The target is the Primase C-terminal 2 domain-containing protein, or one domain of it.

Target sequence: MANTLIDCRFDALRGLGYTGTVNDMLYAYWLAQGGTGGTLNDRWFSALGVLGQTENTLSDRWFEYLGSLGYVGRVNDRELEYWCGILNATPWNDGEGWNDPDPWND

Starting binder sequence: NLSLNSSSNSLSEENRLDLSDAIDNIISSARREGIEEDDKTIKQLEEVKKNLSKKSILIVKSLAKQLPGMDQFDYYIDLVYKRAQ

A model of the two together, with the target as the first chain:
Amino acid sequence: MANTLIDCRFDALRGLGYTGTVNDMLYAYWLAQGGTGGTLNDRWFSALGVLGQTENTLSDRWFEYLGSLGYVGRVNDRELEYWCGILNATPWNDGEGWNDPDPWND
Amino acid sequence: NLSLNSSSNSLSEENRLDLSDAIDNIISSARREGIEEDDKTIKQLEEVKKNLSKKSILIVKSLAKQLPGMDQFDYYIDLVYKRAQ
Repeated sequence: MANTLIDCRFDALRGLGYTGTVNDMLYAYWLAQGGTGGTLNDRWFSALGVLGQTENTLSDRWFEYLGSLGYVGRVNDRELEYWCGILNATPWNDGEGWNDPDPWND
Repeated sequence: NLSLNSSSNSLSEENRLDLSDAIDNIISSARREGIEEDDKTIKQLEEVKKNLSKKSILIVKSLAKQLPGMDQFDYYIDLVYKRAQ
């Protein structure tokens, strides 16, 4: 897939139970993270504040937040890891079996 | 529209890649929202992607505004713009 970030993000948001357009899902997602505001970007910005970021722009908050999670590289690389990480952790994901290798010794 | 004090229109390799990624993400997101591959704005974005420079940053932002819901990528374009100084 040439644009796996967009696919991972869409599928992750669907897997979390969100519906509607991608903007509807992102709006709800950032509300659930504690964001406030009337627009997606305002809500996203405020949610990142709740998550501990203090930068003055959305782009700086997002980039540094993703870095704080341990992701490295350009913003696209970090976002890819972020959304694909959520997708792979979702219980309905049909590929999730390999992320839980059935450790029957517990 | 670049600052007239800028002596270079070129983007660093990192900024060029970031802007290219932003364009790809805008096109992919528009396609998921049902915008056709032959859409005029999509074609213009693909054309801009072929030869990226500092001038391209604001052009991409302007083109993205013609597609519904693409303000979600303003942060990405703004990041590239800030780094291109």

All structures and outcomes below are computed predictions, and none has been tested by experiment.

## Mutant 1: positions 25 and 83

Two mutations, N to A at position 25 and R to A at position 83, make the binder far less likely to bind, by the model. In the starting design, N25 on helix 1 packs against target I6 and hydrogen bonds to target N76, while R83 on helix 4 only grazes target F63. The mutant has no reliable predicted placement on the target. Losing the N25 amide is the more plausible cause, but the effects cannot be separated. The starting design remains the parent sequence.

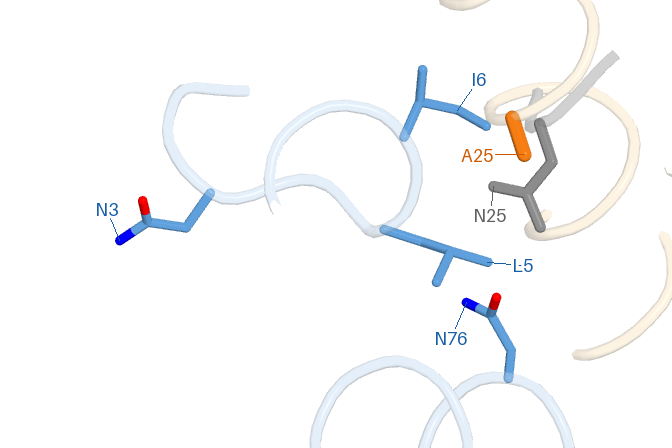
N to A at position 25 near target I6 and N76, with the old side chain gray, the new one orange and target residues blue. Here and below, any dashes link polar atoms that lie close in one sampled model; the text follows the consensus of the predictions, so the two can differ.

## Mutant 2: position 76

With Y to Q at position 76, the model finds binding more likely. The tyrosine, on helix 4, lies against target V75 and N76 and hydrogen bonds to the N76 backbone. Glutamine gives up that packing but still hydrogen bonds to N76. Binder Y75 now reaches target V75, while binder E33 loses its hydrogen bond to the target V22 backbone. A flexible amide may fit this partly polar spot more easily than tyrosine. This mutant becomes the parent sequence.

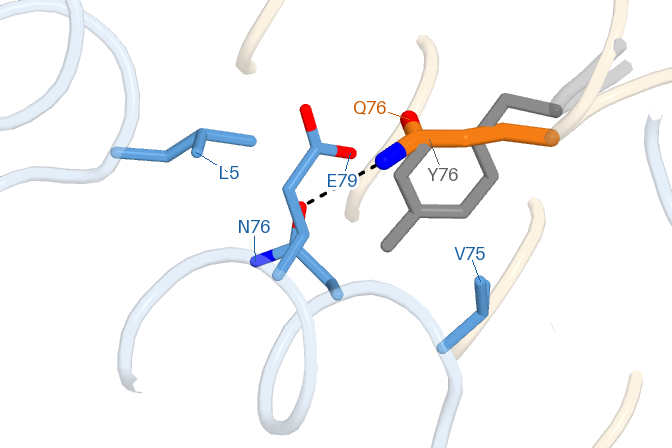
Y to Q at position 76, beside target V75, N76 and E79.

## Mutant 3: position 76

Q to F at position 76 leaves the predicted likelihood of binding about the same. Phenylalanine trades the hydrogen bond for packing on target V75 and N76, and binder Y75 loses touch with V75. Since a ring is tolerated, the original tyrosine's drawback may lie in accommodating its hydroxyl. Q76 is retained.

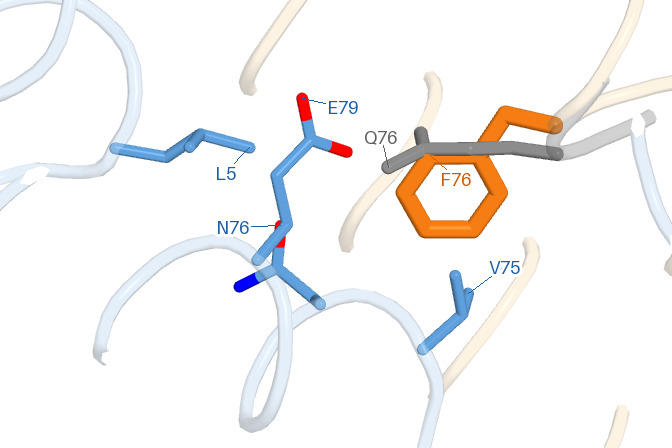
Q to F at position 76, beside target V75, N76 and E79.

## Mutant 4: position 25

The mutant with N to H at position 25 is much less likely to bind, according to the model. Histidine preserves the contact with target I6 and the hydrogen bond to target N76, and adds packing on L5 and N76. Binder F73 gains contact with target R9, but binder Q76 loses its hydrogen bond to N76. The bulkier ring may crowd a site that asparagine fits closely. N25 stays.

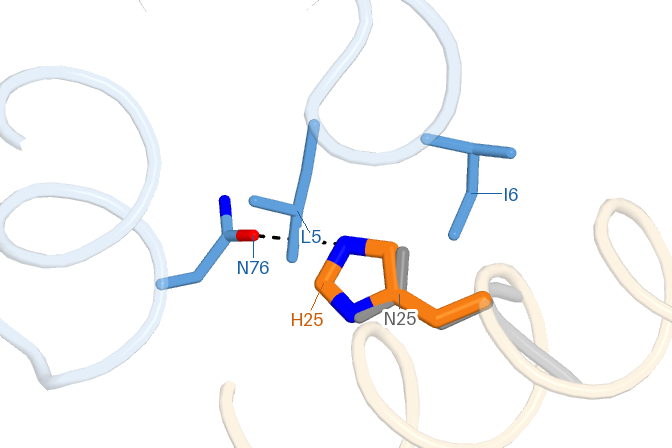
N to H at position 25, among target L5, I6 and N76.

## Mutant 5: position 17

Changing L to V at position 17 lowers the modelled chance of binding. Both side chains pack on R74, in a target loop, but binder E14 loses its own contact with R74. Valine is shorter and branches next to the backbone, so it may support this stretch of helix 1 less well. The parent sequence keeps L17.

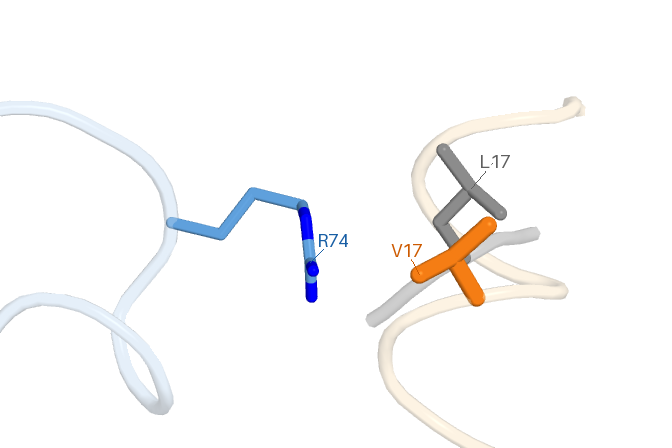
L to V at position 17, next to target R74.

## Mutant 6: position 25

For N to Q at position 25, the model rates binding as far less likely. Glutamine packs on target L5 and I6 but does not hydrogen bond to target N76, and a new contact between binder Q72 and target L26 does not compensate. The extra methylene probably carries the amide out of position. Together with the histidine result, this suggests that size and geometry matter as much as polarity here. The mutation is dropped.

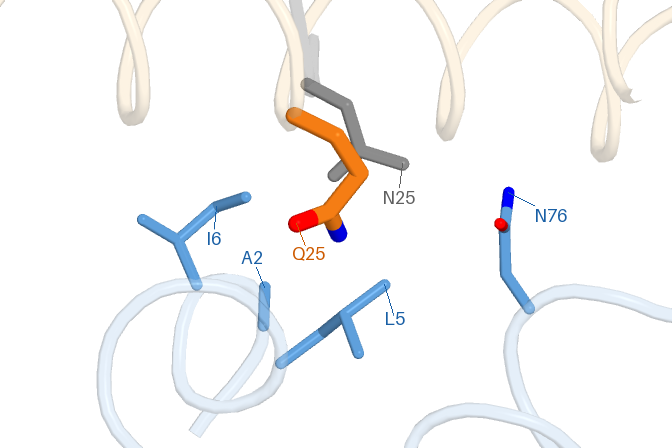
N to Q at position 25, with target L5, I6 and N76.

## Mutant 7: position 17

L to R at position 17 gives a binder that is less likely to bind, by the model. Arginine packs on target R74 as leucine does, but it brings a second positive charge close to that residue. Repulsion is a reasonable explanation, and L17 is kept.

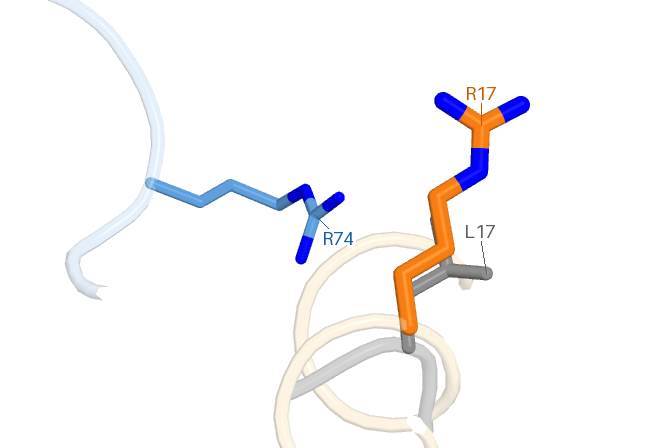
L to R at position 17, alongside target R74.

## Mutant 8: position 18

After D to P at position 18, binding is predicted to be far less likely. The aspartate packs on target R74 and forms a salt bridge with it, whereas proline keeps only the packing. Binder E14 also loses R74 and binder Y75 loses target L58, although binder K82 gains hydrogen bonds to target T57 and S59. Proline both removes the charge and tends to distort a helix, and either could account for the result. The parent sequence is unchanged.

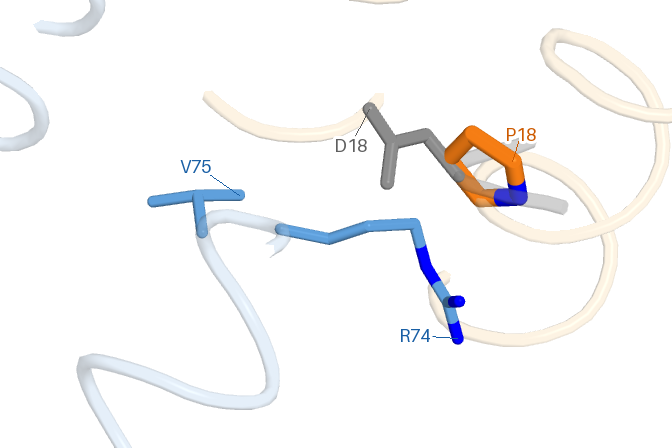
D to P at position 18, near target R74 and V75.

## Mutant 9: position 21

By the model, D to Y at position 21 makes binding much less likely. Tyrosine still packs on target N76, but a hydrogen bond to target E79 replaces the aspartate's salt bridge with target R74. Binder L17 and D18 stop packing on R74, and binder N25 loses its hydrogen bond to N76. New hydrogen bonds from binder D18 to N76 and binder Q76 to E79 do not make up for this. The large neutral ring appears to unsettle the arrangement around R74. D21 is retained.

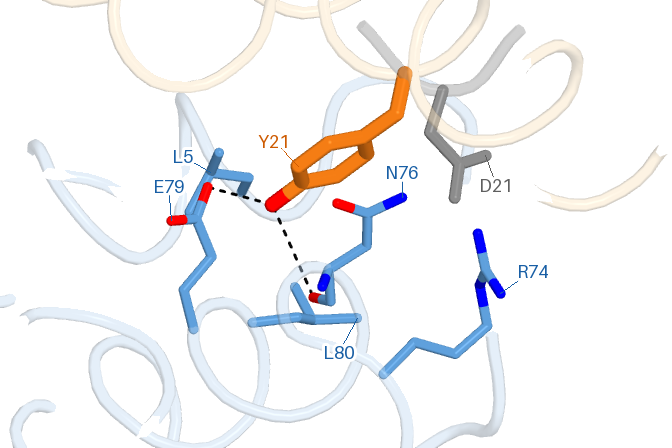
D to Y at position 21, with target R74, N76 and E79.

## Mutant 10: positions 32 and 75

Combining R to H at position 32 with Y to D at position 75 leaves the binder far less likely to bind in the prediction. In the parent sequence, R32 forms a salt bridge with target D7. Binder Y75 packs among target W44, L58, S59, W62 and V75 and hydrogen bonds to E79. The model cannot place the mutant with confidence. A short acid seems ill suited to a largely hydrophobic pocket next to E79, although the change at position 32 may also contribute. Neither mutation is carried forward.

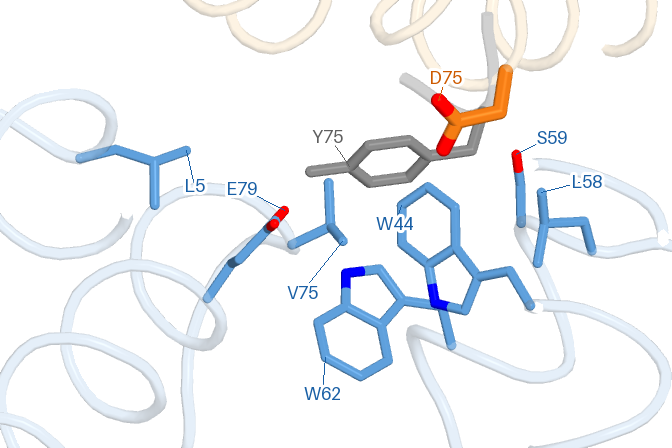
Y to D at position 75, among target W44, L58, W62 and E79.

## Mutant 11: position 71

D to N at position 71 makes the binder neither more nor less likely to bind, by the model. This helix 4 residue hydrogen bonds to target N41 through the backbone, which probably explains why its charge matters little. New packing of binder Q72 on target L26 and binder F73 on target R9 brings no evident benefit. D71 stays.

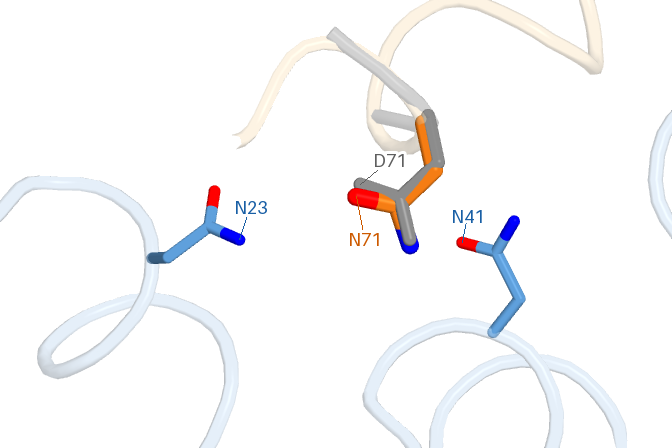
D to N at position 71, near target N23 and N41.

## Mutant 12: position 79

The mutation L to F at position 79 yields a design that the model considers more likely to bind. Phenylalanine keeps the leucine's contacts with target S59 and V75 and extends to target F63. Binder R32, Q72 and F73 also pick up target I6, L26 and R9, respectively. The Q72 and F73 contacts also arise in mutant 11 without benefit, so fuller packing against the F63 ring is the likelier explanation. This is the new parent sequence.

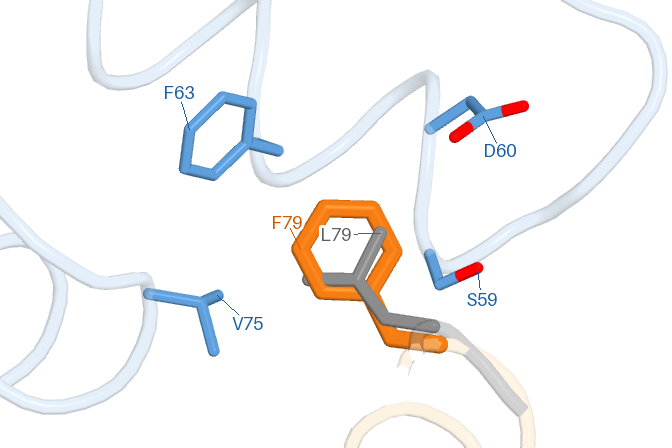
L to F at position 79, beside target S59, F63 and V75.

## Mutant 13: positions 29 and 32

Together, S to L at position 29 and R to L at position 32 raise the modelled likelihood of binding. S29 only brushes target I6, whereas L29 packs on target V22. L32 keeps the arginine's contact with target F10 but gives up I6 and the salt bridge with target D7. Binder Q72 and F73 lose their contacts with target L26 and R9. Covering the nonpolar surface at F10 and V22 seems to outweigh the salt bridge, though neither leucine can be credited alone. Both enter the parent sequence.

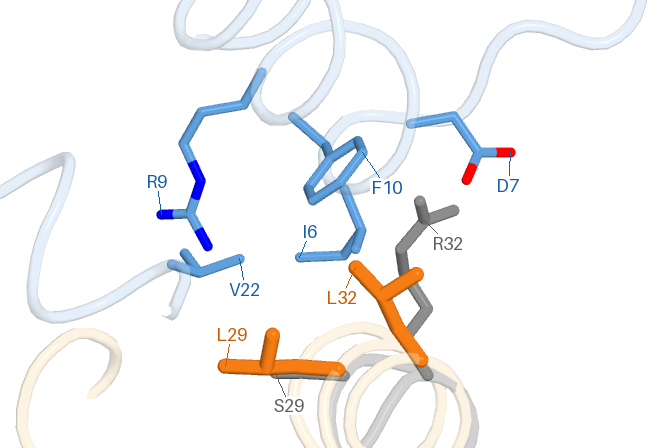
S to L at position 29 and R to L at position 32, facing target I6, D7, F10 and V22.

## Mutant 14: positions 18 and 75

With D to Q at position 18 and Y to N at position 75, the binder is far less likely to bind, by the model. Glutamine lacks the charge for a salt bridge with target R74, and asparagine is too small to replace the tyrosine ring against target W44, L58 and W62. No dependable complex is predicted, and either loss could be responsible. Both mutations are discarded.

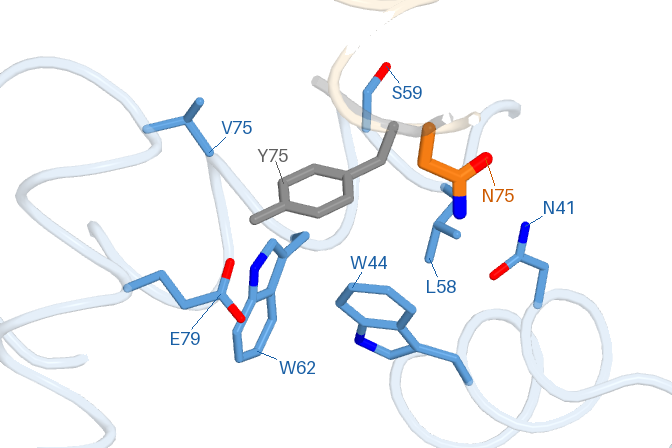
Y to N at position 75, laid onto the earlier design's pose near target W44, L58, W62 and E79.

## Mutant 15: position 17

L to I at position 17 sharply reduces the predicted chance of binding. Isoleucine still packs on target R74 and no other contact changes, so the contacts do not explain the result. Like valine, it branches next to the backbone and may suit helix 1 less well than leucine, but that leaves the larger penalty unexplained. L17 remains.

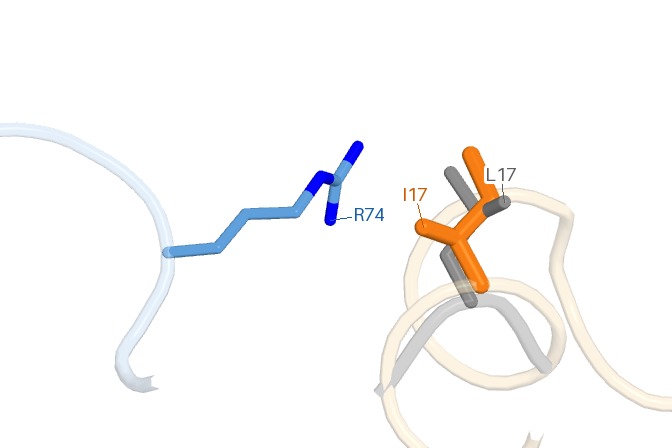
L to I at position 17, against target R74.

## Mutant 16: position 83

The model judges the mutant with R to E at position 83 less likely to bind. Neither side chain makes a stable contact with the target. Elsewhere, binder F79 loses target V75 while binder L29 gains target I6. The charge reversal may act indirectly, perhaps by shifting the end of helix 4. The parent sequence keeps R83.

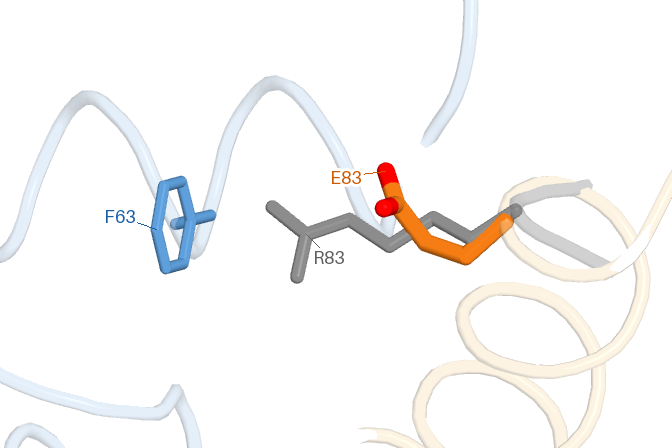
R to E at position 83, shown with target F63.

## Mutant 17: positions 28 and 73

Pairing S to G at position 28 with F to N at position 73 makes binding far less likely, according to the model. Both original residues pack on target I6, and their smaller replacements scarcely reach it. The hydrogen bonds from binder D71 to target N41 and binder Q72 to target R9 disappear, though Q72 gains target L26. Uncovering I6 is a plausible cause, and glycine may also loosen helix 1, but the two effects are not separable. Neither mutation is kept.

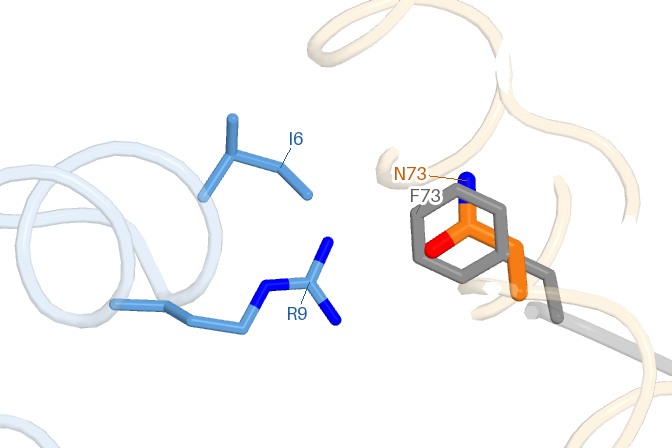
F to N at position 73, near target I6 and R9.

## Mutant 18: position 14

Binding is about as likely as before, by the model, with E to R at position 14. Both residues pack on target R74 without a salt bridge, and binder L29 gains contact with target I6. Unlike at position 17, arginine is tolerated, perhaps because its charge can point away from R74. E14 is retained.

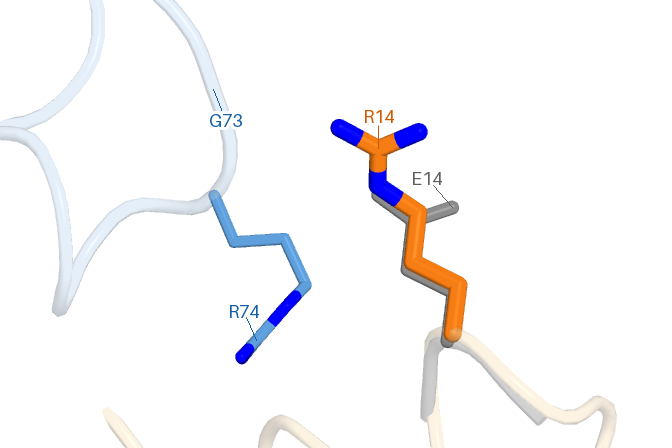
E to R at position 14, near target G73 and R74.

## Mutant 19: position 73

F to Y at position 73 produces a binder that is predicted to be much less likely to bind. The ring still packs on target I6, and the tyrosine adds a hydrogen bond to target R9. However, binder Y75 loses contact with target L58 and V75. Making room for the hydroxyl may shift helix 4 and unseat Y75. F73 stays.

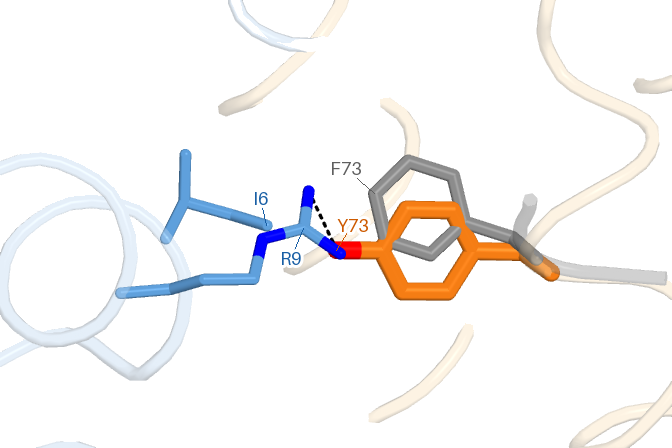
F to Y at position 73, beside target I6 and R9.

## Final design and the target's preferences

The best design is mutant 13, which is far more likely to bind than the starting design, by the model, and has a confidently predicted interface. It carries S to L at position 29, R to L at position 32, Y to Q at position 76 and L to F at position 79.

Final binder sequence: NLSLNSSSNSLSEENRLDLSDAIDNIISLARLEGIEEDDKTIKQLEEVKKNLSKKSILIVKSLAKQLPGMDQFDYQIDFVYKRAQ

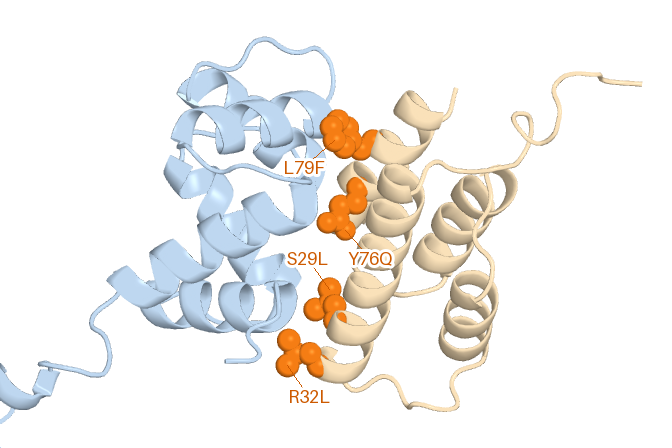
The final complex, with the target pale blue, the binder pale orange and side chains that differ from the start as orange spheres.

On binder helix 1, the predictions favor leucine at position 17 and aspartates at 18 and 21 around target R74, with asparagine at 25 against target I6 and N76. The leucine pair at 29 and 32 covers target V22 and F10.

On helix 4, they favor phenylalanine at 73 against target I6, glutamine or phenylalanine at 76 beside target N76, and phenylalanine at 79 reaching target F63. Binder Y75 appears to anchor the pocket formed by target W44, L58 and W62, although it is only ever replaced alongside another mutation. Binder Q72 and K82 add polar contacts with target R9 and D60, and positions 14 and 71 tolerate the charge changes tried.

The predictions argue against valine, isoleucine or arginine at 17, proline at 18, larger side chains at 21 and 25, tyrosine at 73 or 76, and glutamate at 83. Small polar residues at 75 probably belong with these. In the model, an added contact does not help when it comes at the expense of the fit around target R74 and N76 or the seating of binder Y75.